# Mutating an antibody against a bacterial 8-oxo-dGTP diphosphatase

The surface this antibody Fv covered on bacterial 8-oxo-dGTP diphosphatase ran across several strands and onto neighbouring loops and helices. Lysines and acidic side chains lay there among isoleucines, leucines and tyrosines.

Target sequence: MEKFAIPCVAAIIEKIINNEKYILIQTRQKENGAETNGMLEVPAGKIREYENIFEALRREVREETGLTITKILGEDKKISNLIKGNEVISYTPYCITQNLSGAYSIILNTFLCEAEGELLTETNESQNIHWIKIEELKKILKNNPEKIFLLHINALQKYLGI

Starting antibody: VH: QVQLVQSGAEVKKPGASVKVSCKGSGYTFTFKLIHWVRQAPGQRLEWIGEINPEYRDTKYNQKFKGRVTLTVDISASTAYMELSSLRSEDTAVYYCARVGSILTLELDIWGQGTLVTVSS VL: DVVMTQSPLSLPVTPGEPASISCRSSQSLQEGHKPPKLNWYLQKPGQSPQLLIYGADYRESGVPDRFSGSGSGTDFTLKISRVEAEDVGVYYCMQVRHDPYTFGQGTKVEIK

A model of the two together, with the target as the first chain:
Amino acid sequence: MEKFAIPCVAAIIEKIINNEKYILIQTRQKENGAETNGMLEVPAGKIREYENIFEALRREVREETGLTITKILGEDKKISNLIKGNEVISYTPYCITQNLSGAYSIILNTFLCEAEGELLTETNESQNIHWIKIEELKKILKNNPEKIFLLHINALQKYLGI
Amino acid sequence: QVQLVQSGAEVKKPGASVKVSCKGSGYTFTFKLIHWVRQAPGQRLEWIGEINPEYRDTKYNQKFKGRVTLTVDISASTAYMELSSLRSEDTAVYYCARVGSILTLELDIWGQGTLVTVSS
Amino acid sequence: DVVMTQSPLSLPVTPGEPASISCRSSQSLQEGHKPPKLNWYLQKPGQSPQLLIYGADYRESGVPDRFSGSGSGTDFTLKISRVEAEDVGVYYCMQVRHDPYTFGQGTKVEIK
């Protein structure tokens, strides 16, 4: 049986606290996560069949963090068409990451976002959900990149300019 | 409908102070930064500063350092700009504006403006 | 302070014709691979400014698609593909990367 890559979304959620820039980060906690549990990640999840990718991102962020996305950078540039009863959208994420080895084949669409609301303390898939300073995250990526879930490293390096 | 409504026009003498109010409605006041911008007659727009209502942290254009104070009353969904030691060159229309997104810092909603006239 | 220079300062146009406004920054408005910190506003006669374009090339909701923005680094452009009578007013670019935030001089668009 032919196997296919799993389409996913991820959110880099920015916030300004006391004139400093933060993003939302969490500690990975999956039931069968094994070696990846305890790693730092941004909110992420799978796109459901025929689910609008922006709806998928909103759903995953709310489910994992309790926050409601108020802005997704790039959503305003999407192209939508309905042709002979077939709806299609075209879009550009901030970064697309694909792993070429490992337990799961993922195509991860990462978006820059803003959100509001109260954080959850933990979910089935994450814990220690908190805001991290950009400069602290830079230090982690430079000194201890192995602490970051692999699929987020490239997008975060791009975001941080490192 | 999202809107910002400012207090009415003011006439002041040199050396006095003015406090302009800006009431937000139709959105959660604490989630959006508020900027203050002025425009003297026939001149370009000039940024005065910003306030984050959630944490009350401020940023000021150093041109106004020591003369401007930005505050908020969260329970009234109102931002205030106070400018002291007024001079004739402070005659301008003063605007409050909301930041739509911190990703791009765009001013998506503007108040109607408050004319402050400083004359002897 | 970062100096924002607009060109032209006065732009008489014939309705239906295209218009183009340049905005140049004395320092880069590019923040890595993020959108440039450059926004465009229109101030119609007697009105408050209104947002047209944010992040150099994102059109604000409700703004007609005849408006488009482009540029990166220090050089930015606002284009109007077919000017209409309601487009008259003063156009400002604003940089929001460097403290203090600064505006261009304005470009007055008017019907000739």

All structures and binding outcomes here were computed, not measured. H: and L: mark the antibody's heavy and light chains, and target residues have no prefix. Numbering is sequential along each chain.

## Step 1: H:Y55F and L:K34M

According to the prediction, this variant bound better than the starting antibody. L:K34 had formed a salt bridge with E14 but sat near the positive K21. Methionine gave up both interactions, kept Y159 contact and reached L112. H:F55 lay against K15 and I17 as tyrosine had. Both mutations were carried forward.

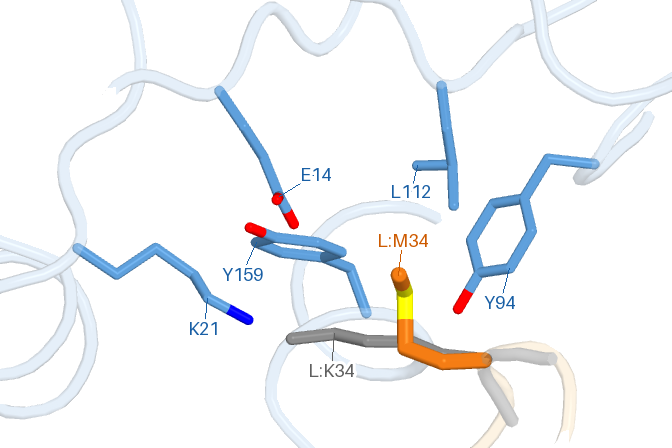
L:K34M near E14, K21, Y94, L112 and Y159, with the old side chain gray, the new one orange and target residues blue. In every panel, a dashed line is a polar contact in that particular model; the text counts only contacts that most of the models share.

## Step 2: H:F55Y and H:S101D

On this prediction, the pair would make binding far weaker than in the best design so far. H:S101 had touched K71 and hydrogen-bonded to E114, whereas the variant could not be placed reliably. Since the starting antibody had accommodated H:Y55, the likelier cause was aspartate repelling E114.

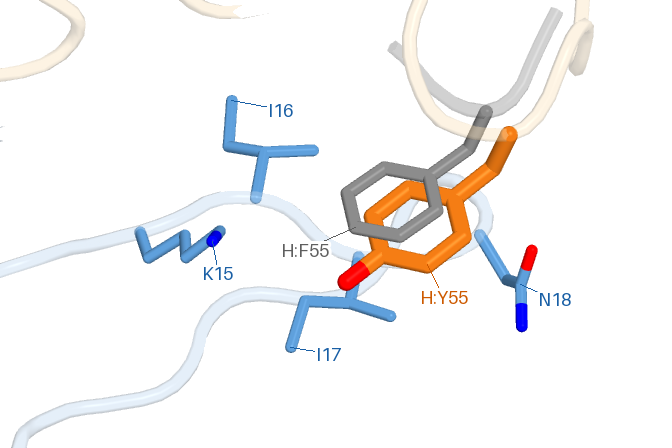
H:F55Y beside K15, I16, I17 and N18.

## Step 3: H:D57L and L:R59Y

This variant's affinity was estimated to be far lower, and its position on the target was uncertain. H:D57 had hydrogen-bonded to the backbone of N18 and N19, which a leucine side chain cannot do. That loss may have mattered more, since L:R59 had only grazed D76.

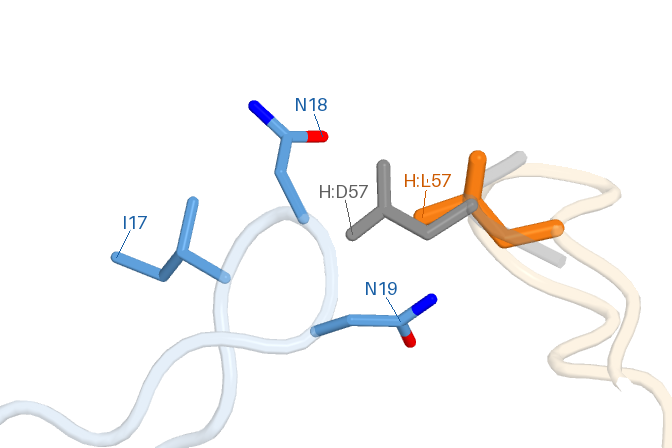
H:D57L beside I17, N18 and N19.

## Step 4: H:I102W

Under H:I102W, predicted affinity fell sharply. This CDR-H3 isoleucine had nestled among E14, K15, I16 and E114, with its backbone hydrogen-bonded to E114. Tryptophan yielded no dependable complex, probably because its rings were too large for the space.

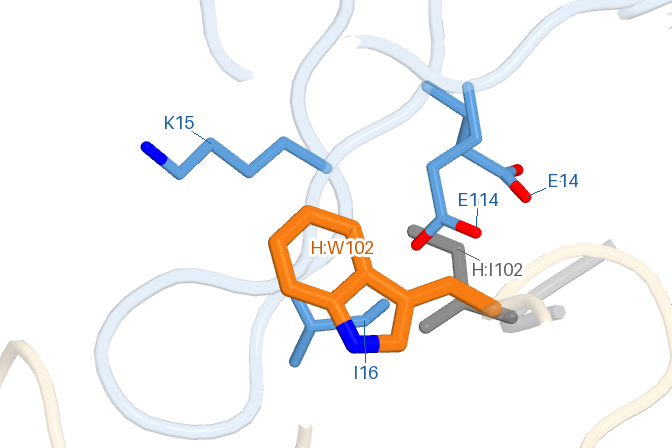
H:I102W among E14, K15, I16 and E114.

## Step 5: H:E54Y and H:S101H

Once these mutations were made, the modelled interaction was severely undermined, leaving no clear binding arrangement. Tyrosine removed the charge that had paired H:E54 with K15, while histidine added bulk beside K71 and E114. Either could have been responsible.

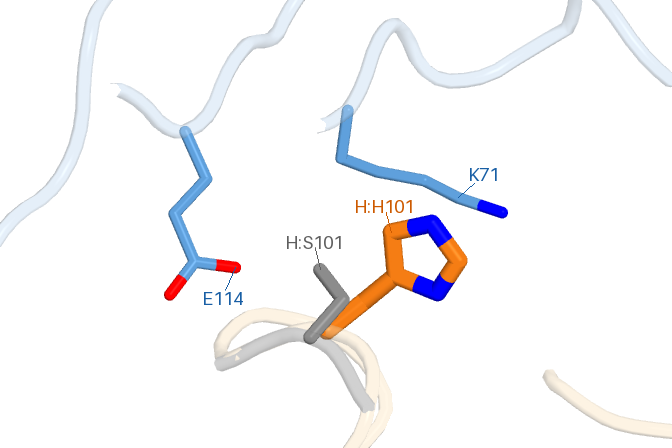
H:S101H laid onto the earlier design's pose, near K71 and E114.

## Step 6: L:H33Y and L:K37R

This variant was predicted to bind better than the best design so far. L:Y33 rested against Y94 and K158 as histidine had, and L:R37 still put a positive charge near K21. The contacts did not explain the gain. Both mutations were kept.

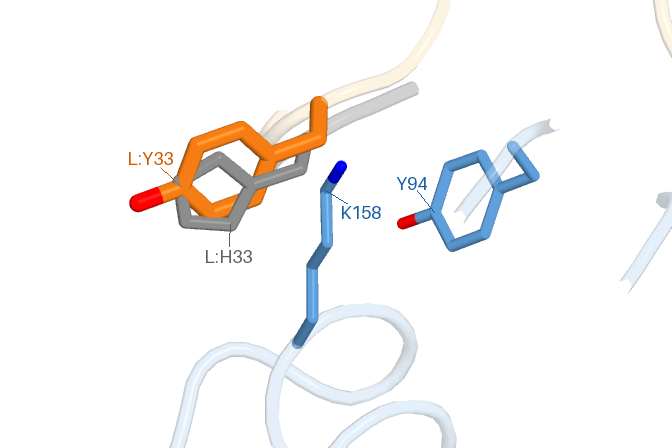
L:H33Y beside Y94 and K158.

## Step 7: H:N52R

By the calculation, H:N52R would weaken binding. Arginine retained asparagine's hydrogen bond to the I16 backbone and added packing there, while H:K32 gained a salt bridge with E116. These extra contacts left the decline unexplained.

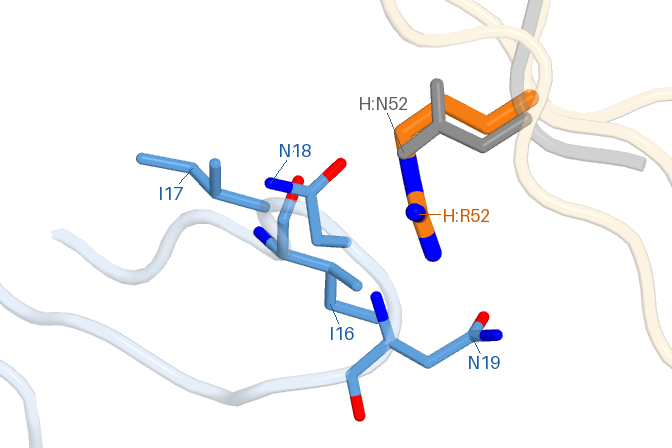
H:N52R near I16, I17, N18 and N19.

## Step 8: H:F31L and H:D57K

Estimated affinity was far below that of the best design so far, and no trustworthy pose emerged. H:F31 had leaned on E116, and H:D57 on N18 and N19. As in step 3, losing aspartate's hydrogen bonding to that loop was a plausible cause, though it was not tested alone.

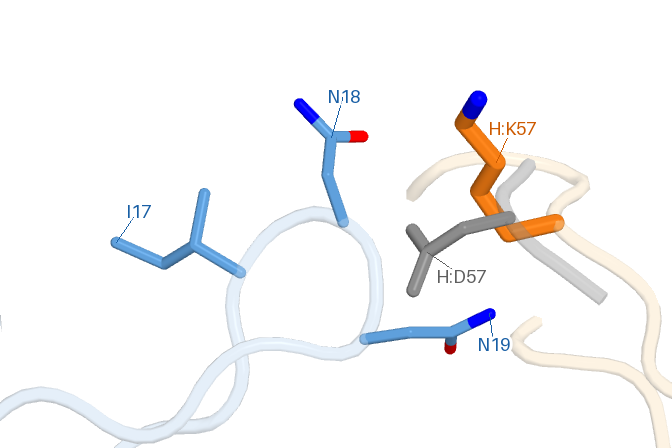
H:D57K beside I17, N18 and N19.

## Step 9: L:M34K

Under L:M34K, computed affinity went down. Lysine recovered the E14 salt bridge but again sat near K21, and both it and H:L103 lost contact with L112. The salt bridge apparently did not repay the repulsion and lost packing, suggesting that methionine had helped in step 1.

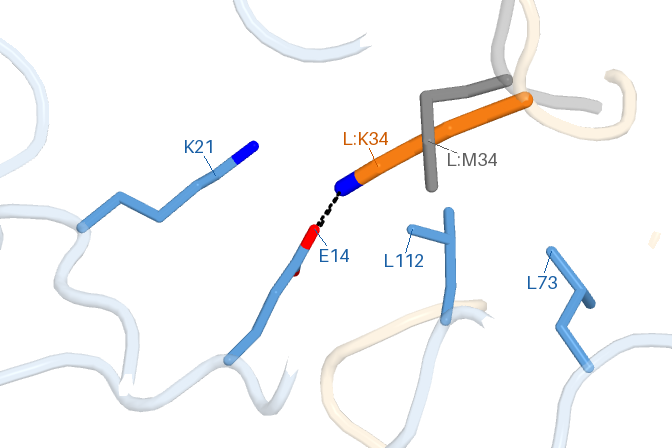
L:M34K among E14, K21, L73 and L112.

## Step 10: L:Y58F

With L:Y58F, the predicted interaction was roughly preserved. Phenylalanine covered L73 and K77 just as tyrosine had, so the hydroxyl seemed dispensable. The mutation was not kept.

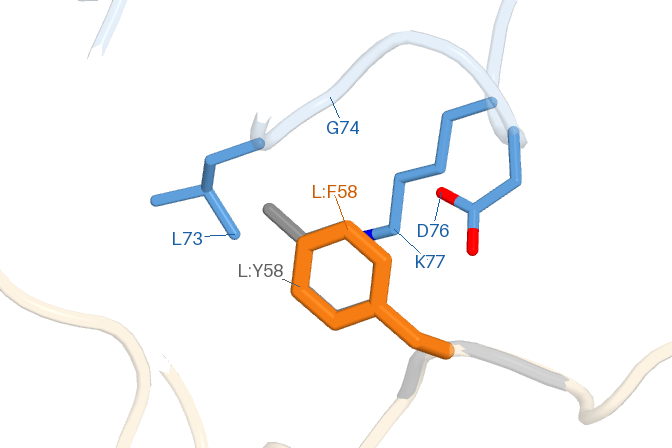
L:Y58F near L73, G74, D76 and K77.

## Step 11: H:F55Y and L:Y33H

According to the prediction, this double reversion bound about as well as the best design so far. Both positions kept their partners, although L:Y54 lost its packing against K71. This hinted that L:K37R had helped in step 6, unless the two reversions offset each other. Neither was adopted.

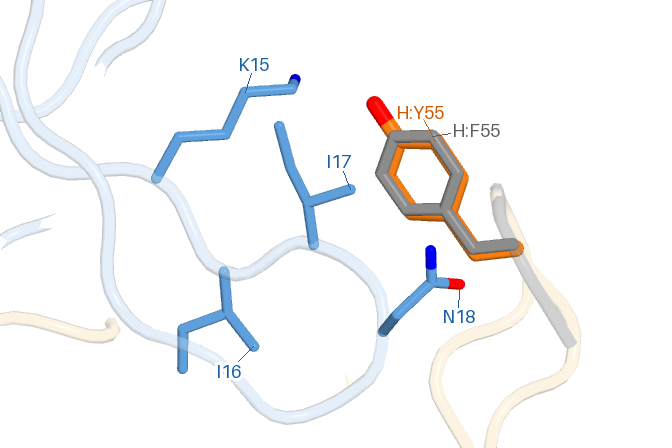
H:F55Y next to K15, I16, I17 and N18.

## Step 12: H:S101K

On this prediction, H:S101K would make binding much weaker. Serine had fitted against K71 while hydrogen-bonding to E114, but lysine gave no credible complex. With aspartate and histidine also appearing in poor variants, limited room seemed a better explanation than charge alone.

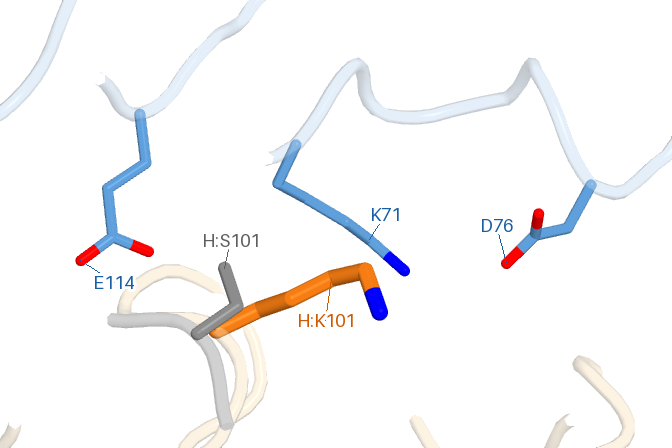
H:S101K laid onto the earlier design's pose, near K71, D76 and E114.

## Step 13: H:N52Y and H:T104M

This variant's affinity was estimated to be lower. H:Y52 lost the hydrogen bond to I16 and merely brushed K15 and I16. H:T104 had skimmed L73, and methionine found no lasting partner. Elsewhere, H:E106 gained a salt bridge with K71, but H:S101 lost its E114 hydrogen bond and L:Y33 left Y94. The losses plausibly outweighed the gains.

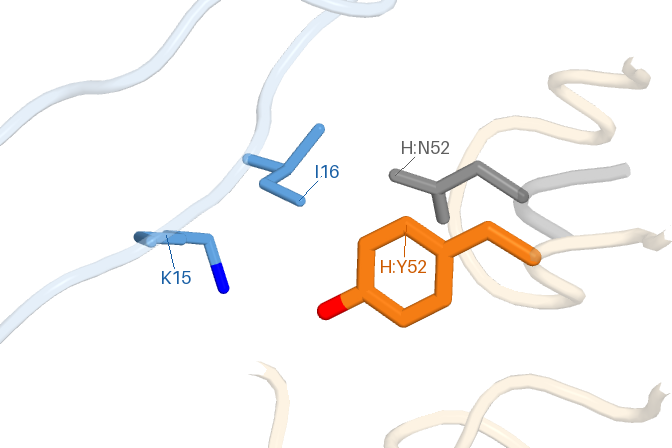
H:N52Y beside K15 and I16.

## Step 14: L:M34Y

Under L:M34Y, predicted affinity went up. Tyrosine traded methionine's L112 contact for packing against E14 and hydrogen bonds to both E14 and K21. A neutral hydroxyl can both donate and accept, which probably suited these opposite charges better than lysine or methionine had. L:R37 also no longer sat close to K21. The mutation was carried forward.

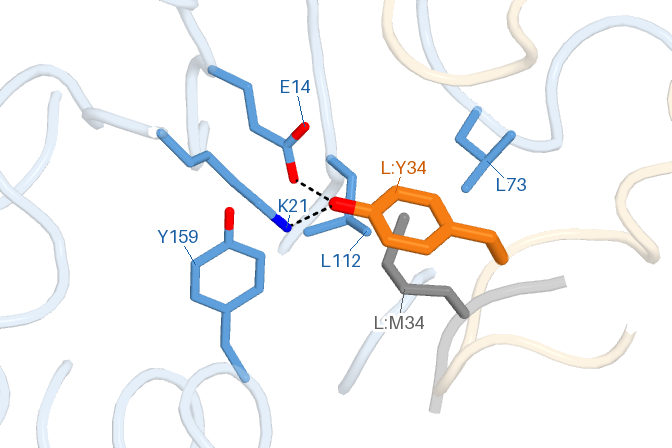
L:M34Y among E14, K21, L73, L112 and Y159.

## Step 15: H:F31L and L:D57N

Once this pair was introduced, the modelled interaction weakened. Leucine kept phenylalanine's contact with E116 but lost G117. Asparagine still hydrogen-bonded to K77 but lacked the charge for aspartate's salt bridge. Either loss could have contributed.

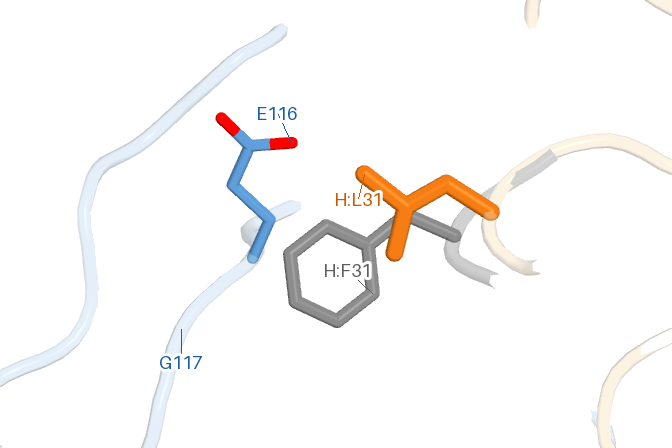
H:F31L beside E116 and G117.

## Step 16: H:L103M and L:D57I

This variant was predicted to bind worse than the best design so far. Methionine shifted leucine's contacts from E14 and E114 to L73 and L112, retaining K71 and C113. Isoleucine lost both the salt bridge and the backbone hydrogen bond to K77. Together with step 15, this suggested a role for the charge of L:D57 without isolating it.

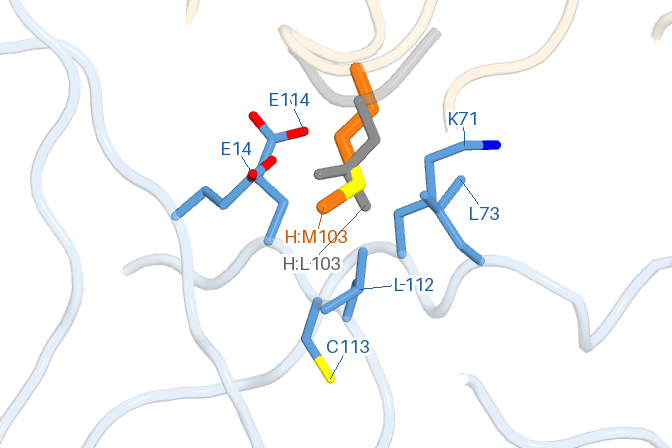
H:L103M among E14, K71, L73, L112, C113 and E114.

## The resulting antibody

The best design overall came from step 14 and carried H:Y55F, L:H33Y, L:K34Y and L:K37R. It was predicted to bind far better than the starting antibody, with a confidently modelled interface.

Final antibody: VH: QVQLVQSGAEVKKPGASVKVSCKGSGYTFTFKLIHWVRQAPGQRLEWIGEINPEFRDTKYNQKFKGRVTLTVDISASTAYMELSSLRSEDTAVYYCARVGSILTLELDIWGQGTLVTVSS VL: DVVMTQSPLSLPVTPGEPASISCRSSQSLQEGYYPPRLNWYLQKPGQSPQLLIYGADYRESGVPDRFSGSGSGTDFTLKISRVEAEDVGVYYCMQVRHDPYTFGQGTKVEIK

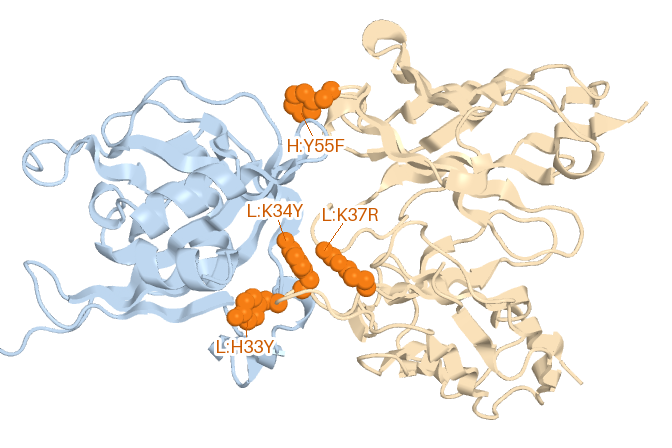
The whole final complex, with the target pale blue, the antibody pale orange and side chains that differ from the start as orange spheres.

## What this target wants from a binder

At the centre, the predictions favored a close fit of CDR-H3 against the strands: small, polar H:S101 beside K71 and E114, followed by aliphatic H:I102 and H:L103. Around it, they favored short hydrogen-bonding residues at H:N52 and H:D57 for the I16 and N19 backbone, acids at H:E54 and L:D57 for K15 and K77, and the H:F31 ring over E116 and G117. Several of these preferences rested only on paired mutations.

The clearest predicted gain came from L:Y34, a neutral side chain able to hydrogen-bond to both E14 and K21. H:F55, L:Y33 and L:Y58 appeared to tolerate similar rings. The predictions argued against a positive charge at L:34, extra bulk at H:52, H:101 or H:102, and removing the acids that met the target's lysines and loop backbone.